Side-chain swaps in a minibinder against a plant EF-hand protein

The binding site on this EF-hand domain-containing protein from Pentapetalae presents two kinds of chemistry side by side. One part is an oily surface of valine, leucine and aromatic rings, while the other is crowded with arginine and histidine. A binder spanning both has to cover nonpolar surface while compensating the charged groups it shields from water. The starting design is a helical minibinder of 84 residues.

Target sequence: MVHVDDFAGALVARFVTVWFPKLEVKVKVPVTEEQLLKIFQDCDKNKDGRLDKVELKEAFRVLGSRVPNIRACRAIHHCDNNLDGVISDQEMSHLISYALRHGYKVAY

Starting binder sequence: SLEELEEKLKDSPKYQEALAELLKDMAEDFLEEHSPEEFDEYIKARLKKNGGDPLKVAIDYMAEKNGMSPEEALREFLEAIAQQ

Folding the sequences together gives this model.
Amino acid sequence: MVHVDDFAGALVARFVTVWFPKLEVKVKVPVTEEQLLKIFQDCDKNKDGRLDKVELKEAFRVLGSRVPNIRACRAIHHCDNNLDGVISDQEMSHLISYALRHGYKVAY
Amino acid sequence: SLEELEEKLKDSPKYQEALAELLKDMAEDFLEEHSPEEFDEYIKARLKKNGGDPLKVAIDYMAEKNGMSPEEALREFLEAIAQQ
Repeated sequence: MVHVDDFAGALVARFVTVWFPKLEVKVKVPVTEEQLLKIFQDCDKNKDGRLDKVELKEAFRVLGSRVPNIRACRAIHHCDNNLDGVISDQEMSHLISYALRHGYKVAY
Repeated sequence: SLEELEEKLKDSPKYQEALAELLKDMAEDFLEEHSPEEFDEYIKARLKKNGGDPLKVAIDYMAEKNGMSPEEALREFLEAIAQQ
């Protein structure tokens, strides 16, 4: 049913630790949904309500991703419902959910 | 070559953090549609196929999911780390 923040995050941490014990799994930077929204909106440089891949790369870089280019591709793949290669205001809540689930979970 | 770049960067903290990020993302993606037992079997099989190299497992997964070749995905991974 719901693997989301409570259960899936704990499973992910356990499996990464079991299969890759020498990898350091960093405690994520605590971010709120409001902080994420502001970062993504600030990266919309022309304020047109759309985030292209370049703007998303910058947003994920600010959030501390070591692979912001791959992260941006993934975000578009998950959130770009109309397949135009950008994330619109209408898709922003989906982008926020993706970011919370993926890299900066403060709680499971 | 990409192999030379990987070997140069392999032990850096930035490389390890990036790899952990990709493996975490792969696990989250997989577990949305599959059971934990299926994940264990998938990882076991992929590590065996890739000579125990976790980066190749993560790169192959991400390349498939993003519609890119494994070589392109590896290049983007290593170049992102090298430019930091």

Every structure and effect described here is computed rather than measured, with each effect obtained by comparing predicted interfaces. Each round applies one or more swaps to the incumbent, the best design so far, and is judged against it. Target residues are always labelled as such; all others belong to the binder.

Round 1. Glu17Tyr with Leu22Lys is predicted to be damaging. In the starting design, Glu17 on helix 2 forms salt bridges with target Lys26 and Arg66, and Leu22 rests against target Ile70. The variant cannot be placed reliably, so its contacts are unknown, but removing an acid and adding a base plausibly suits this positive surface poorly.

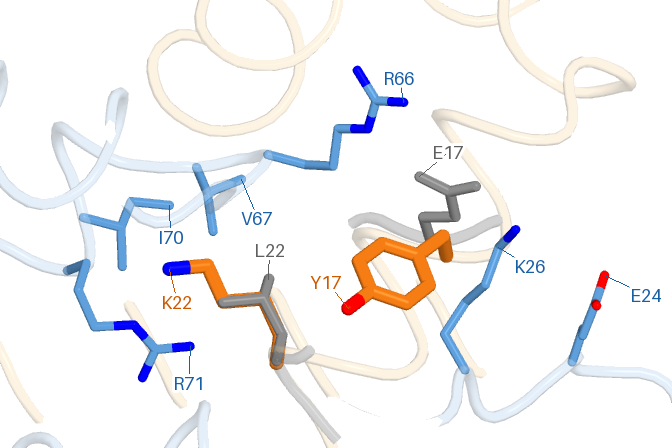
Glu17Tyr and Leu22Lys overlaid on the earlier pose, with old side chains in gray, new ones in orange and target residues, including Lys26, Arg66 and Ile70, in blue. Here and below, any dashes link polar atoms that lie close in one sampled model; some don't hold up in repeat predictions, and the text doesn't count them.

Round 2. For Asp25Ala and Asp40Arg, the predicted effect is negative. Asp25 pairs with target Arg71 and hydrogen-bonds to target His102, while Asp40 on helix 3 hydrogen-bonds to target Trp19. No dependable binding geometry emerges without these carboxylates, and either swap could be responsible.

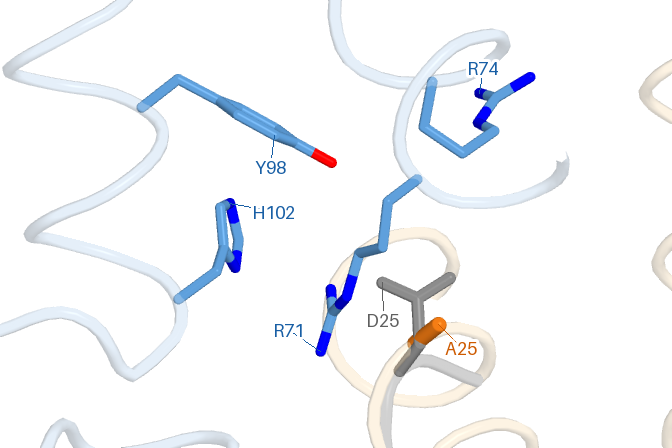
Asp25Ala beside target Arg71, Arg74 and His102.

Round 3. Glu17Arg, Ala18Glu, Leu22Phe and Ile43Leu together are predicted to be severely damaging. The variant's position is uncertain. Arginine replaces an acid paired with target Lys26 and Arg66, so repulsion is a reasonable suspect, although the residues that cover target Ile70 and Trp19 also change shape.

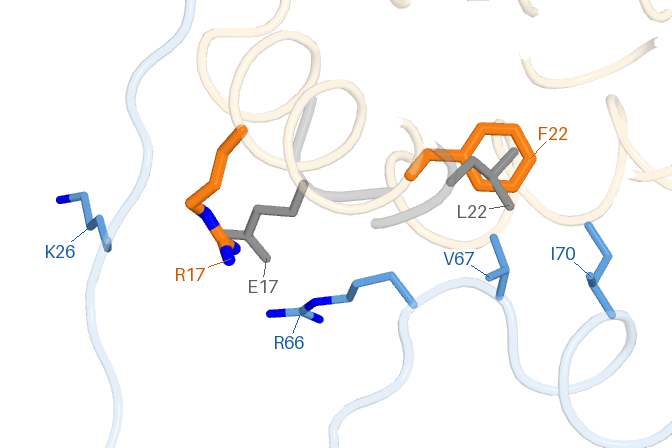
Glu17Arg and Leu22Phe with target Lys26, Arg66 and Ile70.

Round 4. Combining Glu21Lys, Leu22Phe, Leu47Trp and Ala80Pro has a strongly negative predicted effect. Glu21 ordinarily links target Ser65, the backbone of target Arg66 and the charge of target Arg71, while Leu47 meets target Trp19 and Phe20. No reliable complex results. Charge reversal could dismantle the polar network, and proline could distort helix 5.

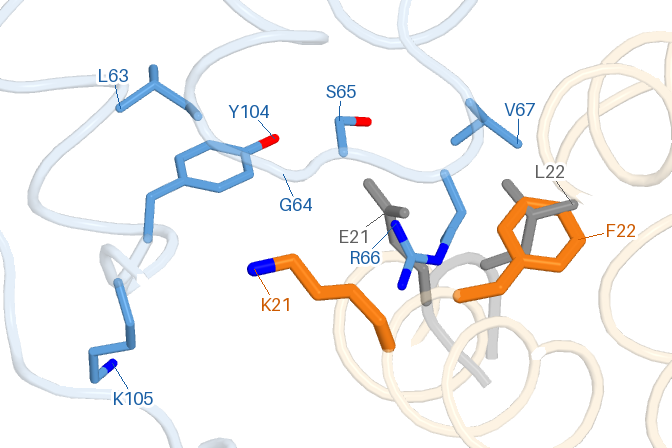
Glu21Lys and Leu22Phe near target Ser65, Arg66 and Val67.

Round 5. Leu22Lys, Asp29Gln and Ala73Val are predicted to be highly damaging as a set. They alter two residues near target Ile70 and neutralize the acid that engages target Arg74 and His78. The new contacts are unresolved, but a more positive helix 2 may again be unwelcome. The starting design remains the incumbent.

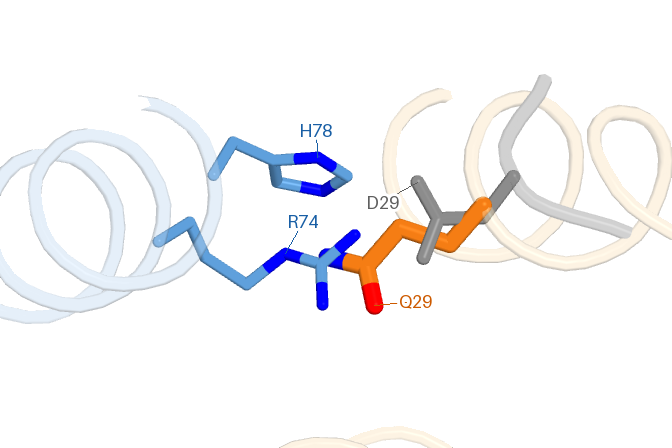
Asp29Gln overlaid on the earlier pose, with target Arg74 and His78.

Round 6. The single swap Asn66Asp is predicted to be advantageous. Asparagine at this helix 4 position only grazes the target, whereas aspartate lies against target Arg74 and His77 and forms a salt bridge with the arginine. Closer engagement of that arginine probably helps, even as Glu17 loses its pairing with target Lys26. This variant becomes the incumbent.

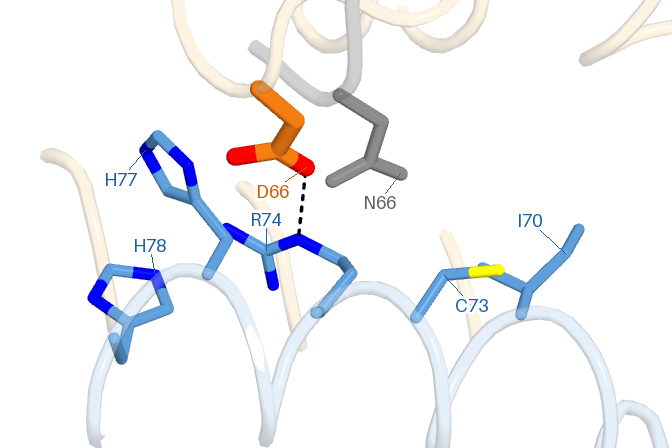
Asn66Asp facing target Cys73, Arg74 and His77.

Round 7. With Glu32Lys and Phe77Trp, the predicted effect is strongly negative. In the incumbent, Glu32 pairs with target Arg101 and Phe77 covers target Val67 and Ile70. The variant has no trustworthy placement; lysine may repel the arginine, or the larger indole ring may fit badly.

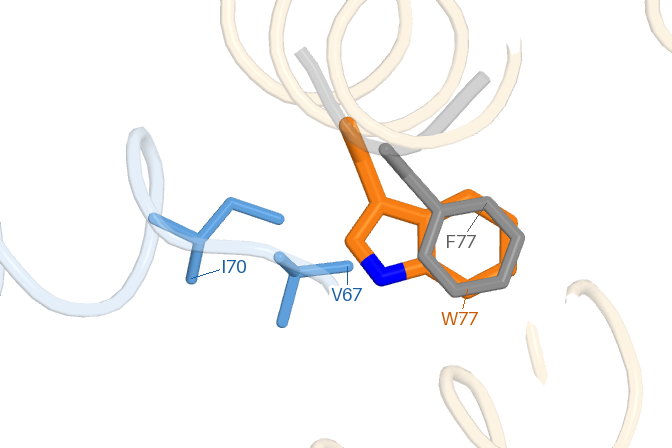
Phe77Trp next to target Val67 and Ile70.

Round 8. Lys8Glu together with Asp66Asn is predicted to be damaging. Position 8 on helix 1 makes no lasting contact in either form. The restored Asn66 touches target Cys73 but gives up target Arg74 and His77. Given round 6, this reversal is the likelier cause, and Asp66 stays.

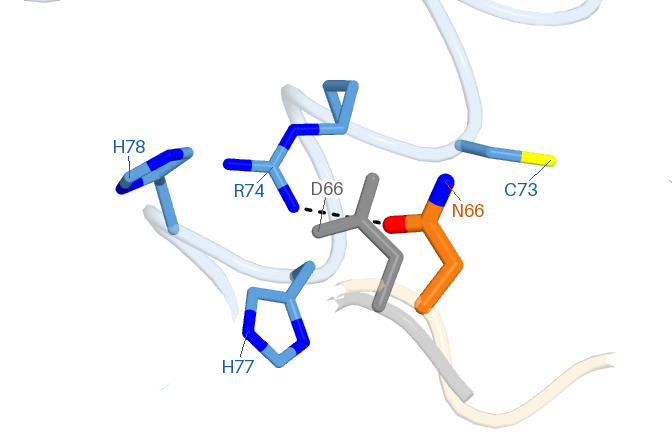
Asp66Asn with target Cys73, Arg74 and His77.

Round 9. Leu31Ile and Phe39Met are predicted to be tolerated, with essentially no change. Residue 31 shifts from target Phe15 to target Ala8 and Leu11, while methionine preserves the contact of residue 39 with target Phe15. This oily patch appears to accept different nonpolar shapes. Neither swap is retained.

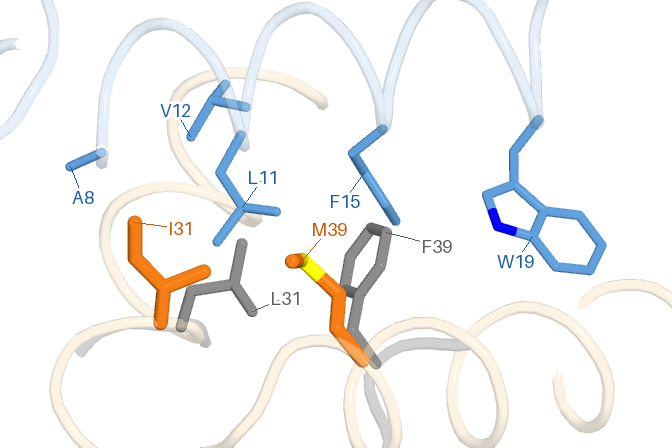
Leu31Ile and Phe39Met among target Ala8, Leu11 and Phe15.

Round 10. The predicted effect of Glu21Trp with Phe39Ala is negative. Tryptophan leans on target Arg66 and Tyr104 but lacks the glutamate's hydrogen bonds and its salt bridge to target Arg71. Ala39 still reaches target Phe15. The added bulk seems a poor exchange for polar bonds, though shrinking residue 39 may contribute.

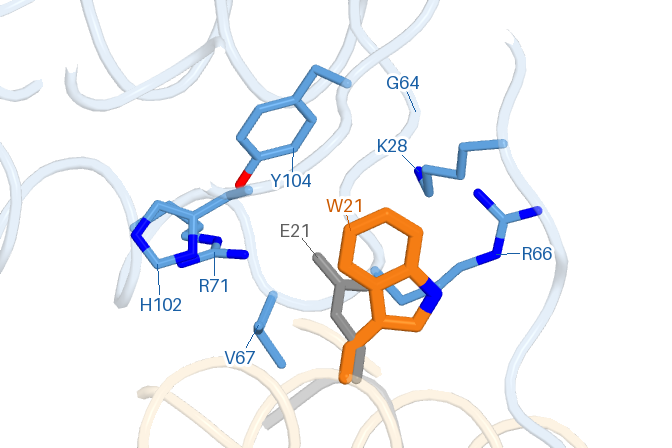
Glu21Trp amid target Arg66, Arg71 and Tyr104.

Round 11. Gln16Ile, Ala18Asp and Phe77Ile are predicted to be very damaging. Beforehand, Gln16 contacts target Leu23, Ala18 skims target Arg66 and Val67, and Phe77 sits on target Val67 and Ile70. Afterwards the binder cannot be positioned with confidence, so the contacts do not identify a cause.

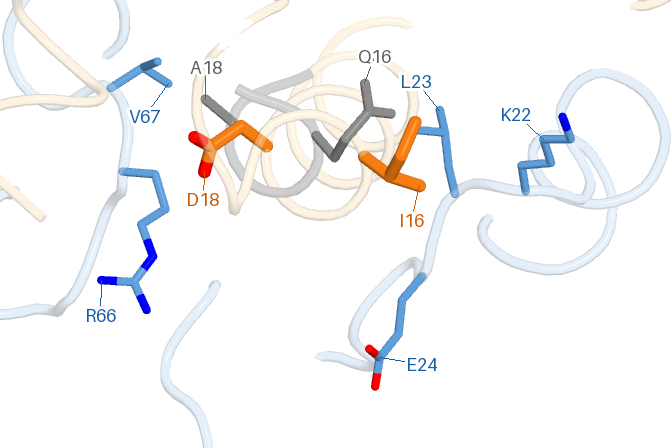
Gln16Ile and Ala18Asp overlaid on the earlier pose, near target Leu23, Arg66 and Val67.

Round 12. Ala18Leu, Ala27Gly, Leu31Tyr and Phe77Leu have a large negative predicted effect. Leu18 now presses on target Arg66, Tyr31 moves to target Leu11, and Leu77 keeps target Ile70 but loses target Val67. The unchanged Glu21 loses its hydrogen bonds to target Ser65 and Arg66. Bulk at position 18 may displace that network, and glycine may weaken helix 2.

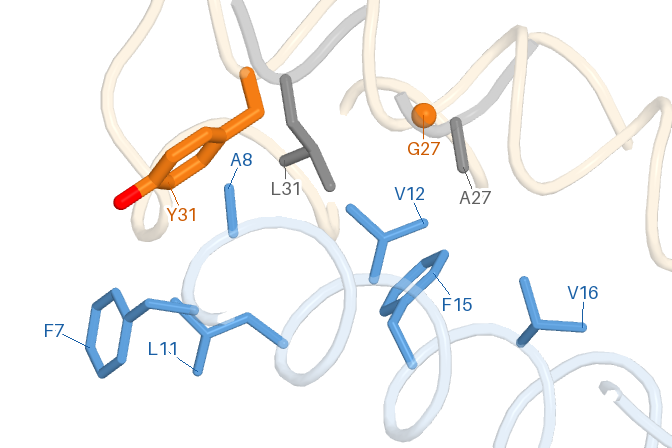
Leu31Tyr and Ala27Gly alongside target Leu11, Val12 and Phe15.

Round 13. For Lys14Val, Ala20Gln, Lys24Glu and Glu28Asn, the predicted effect is positive. Val14 gains a contact with target Arg66, and Gln20 adds a hydrogen bond to the backbone of target Lys26. Glu24 meets target Val12, which residue 28 leaves while staying against target His102. Removing two lysines may suit the basic site, but no swap is isolated. All four enter the incumbent.

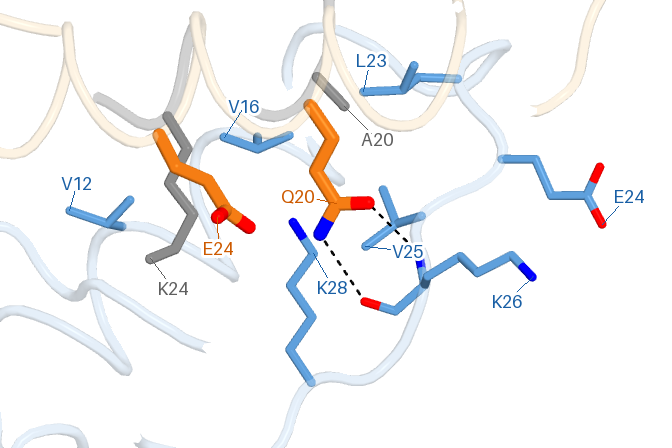
Ala20Gln and Lys24Glu with target Val12, Val25 and Lys26.

Round 14. Pro13Glu, Leu19Met and Leu23Phe are predicted to be advantageous and are carried forward. Glu13 forms a salt bridge with target Lys26 where proline has no steady partner. Residue 19 moves from target Leu23 to target Phe20, and residue 23 from target Phe20 to target Val12 and Trp19. Better coverage of the oily surface may contribute, although Gln20 loses its backbone hydrogen bond.

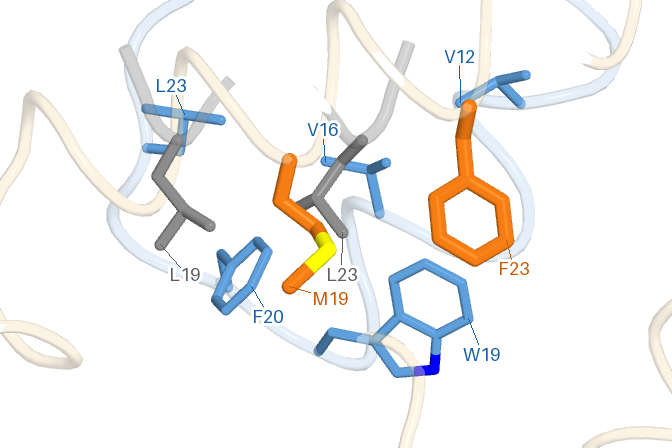
Leu23Phe and Leu19Met against target Val12, Trp19 and Phe20.

Round 15. Glu76Met and Ala80Ser, both on helix 5, have a positive predicted effect. Methionine gives up a salt bridge with target Lys53, keeps the backbone hydrogen bond to target Asn69, and lies across target Asn69, Ile70 and Cys73. Serine turns a marginal contact into a hydrogen bond with the backbone of target Arg66. Either gain could explain the result, and both swaps join the incumbent.

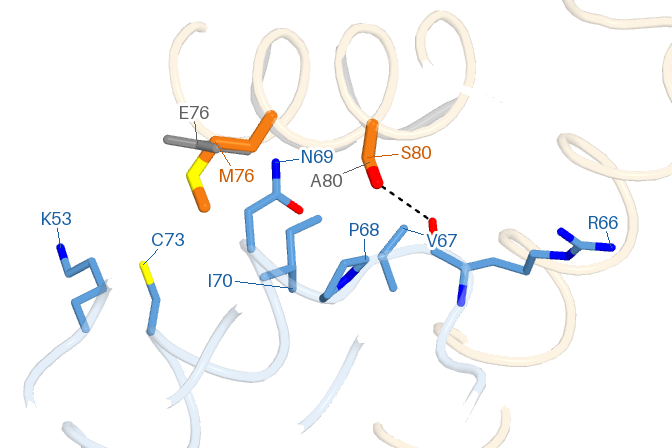
Glu76Met and Ala80Ser beside target Arg66, Asn69, Ile70 and Cys73.

Round 16. Glu13Gln alone is predicted to be tolerated, leaving the incumbent in place. The salt bridge to target Lys26 disappears at no evident cost, perhaps because Glu17 also pairs with that lysine. The gain in round 14 therefore probably does not depend on this charge.

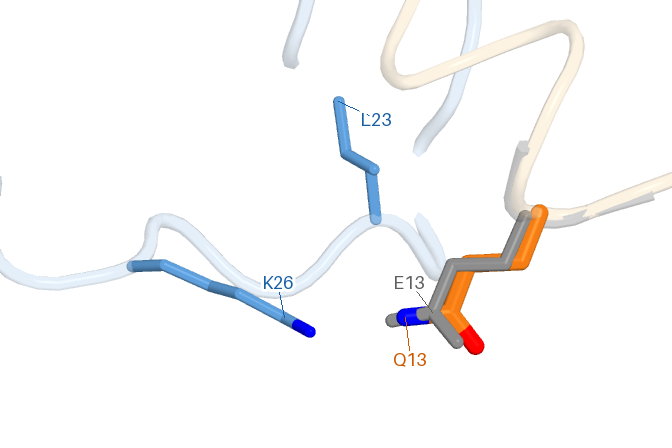
Glu13Gln near target Leu23 and Lys26.

Round 17. The predicted effect of Asp66Ile is neutral. Isoleucine cannot form the salt bridge, yet it still lies against target Arg74 and also reaches target Cys73. Since aspartate and isoleucine both contact that arginine more fully than asparagine does, close contact may matter more here than charge. The incumbent keeps Asp66.

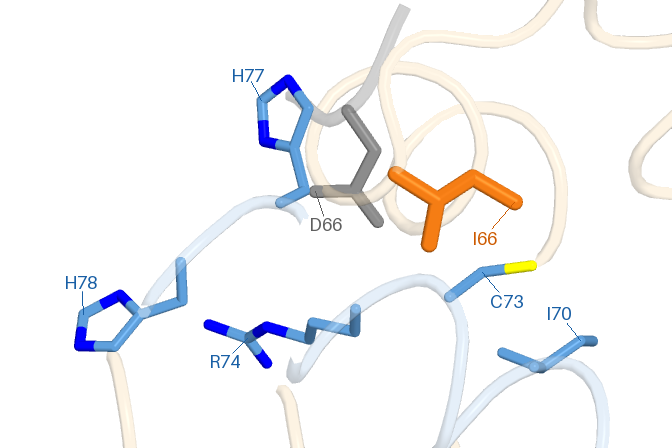
Asp66Ile facing target Cys73, Arg74 and His77.

Round 18. Glu32Gly with Ile43Val is predicted to be tolerated, but is not adopted. Valine preserves the contacts with target Phe15 and Trp19, while glycine drops the salt bridge to target Arg101. That bridge appears dispensable, suggesting that its loss alone does not account for round 7.

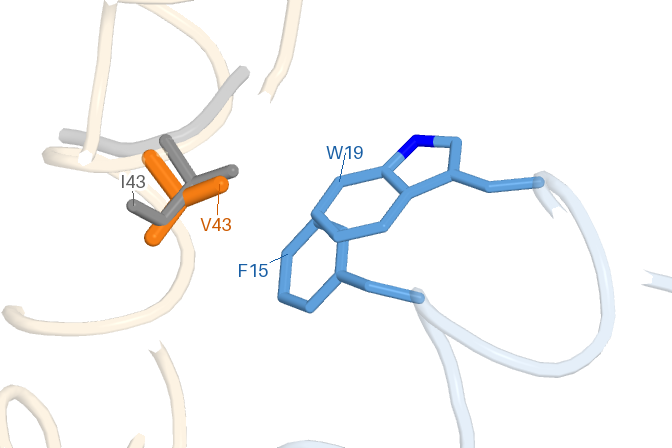
Ile43Val with target Phe15 and Trp19.

Round 19. Gln16Asn and Ala73Ser are predicted to be severely damaging. The shorter Asn16 keeps target Leu23 but loses target Phe20, and Ser73, like alanine, only brushes target Ile70. Met19, Gln20 and Phe23 also lose contacts with target Phe20, Val16 and Val12, respectively. This suggests that helix 2 shifts on the oily surface, although an effect of the serine cannot be excluded.

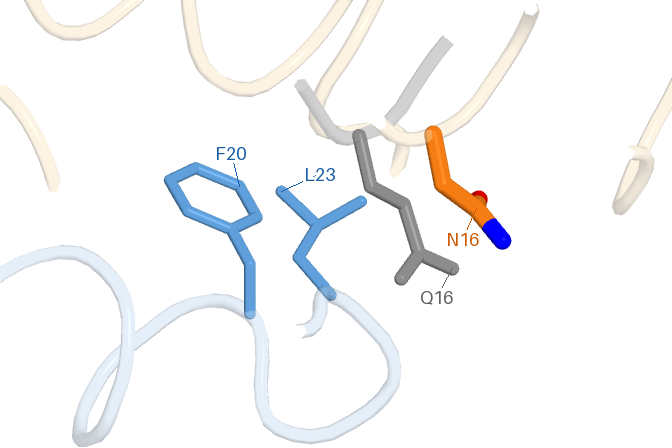
Gln16Asn beside target Phe20 and Leu23.

The best design overall is the incumbent from round 15, whose modelled interface is confidently placed and far more favorable than the starting one. It carries Pro13Glu, Lys14Val, Leu19Met, Ala20Gln, Leu23Phe, Lys24Glu, Glu28Asn, Asn66Asp, Glu76Met and Ala80Ser.

Final binder sequence: SLEELEEKLKDSEVYQEAMQELFEDMANDFLEEHSPEEFDEYIKARLKKNGGDPLKVAIDYMAEKDGMSPEEALRMFLESIAQQ

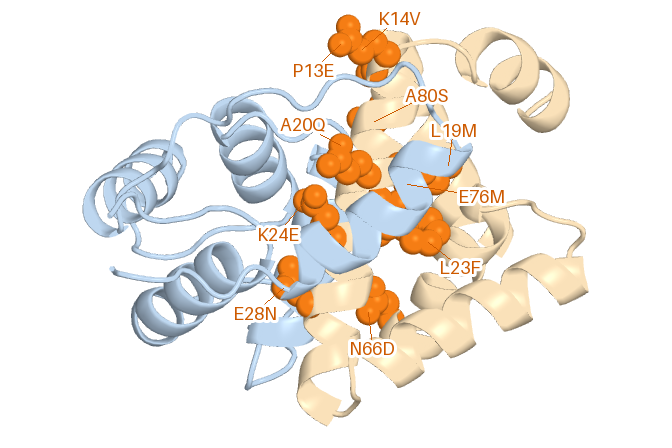
The final complex, with the target in pale blue, the binder in pale orange and side chains that differ from the start as orange spheres.

For the basic part of this target, the predictions favor acids along helix 2. Glu17, Glu21, Asp25 and Asp29 meet target Lys26, Arg66, Arg71 and Arg74, with Glu21 also hydrogen-bonding to the adjoining target loop. Position 66 is best served by a side chain that lies against target Arg74, whether aspartate or isoleucine. Nearby, the favored design places nonpolar Leu22, Met76 and Phe77 around target Ile70, and a small hydrogen-bonding residue at position 80.

For the oily part, from target Leu11 to Phe20, the predictions favor the reach of Gln16 and Met19, the ring of Phe23, and nonpolar residues at positions 31, 39 and 43, where exact shape seems less important. The salt bridges from positions 13 and 32 appear optional. The changes to avoid are replacing the central acids, adding positive charge along helix 2, shortening Gln16, enlarging Ala18, and replacing Leu22 or Phe77. Each of these warnings rests on combined swaps, so it reflects a pattern in the predictions and does not establish the effect of any one residue.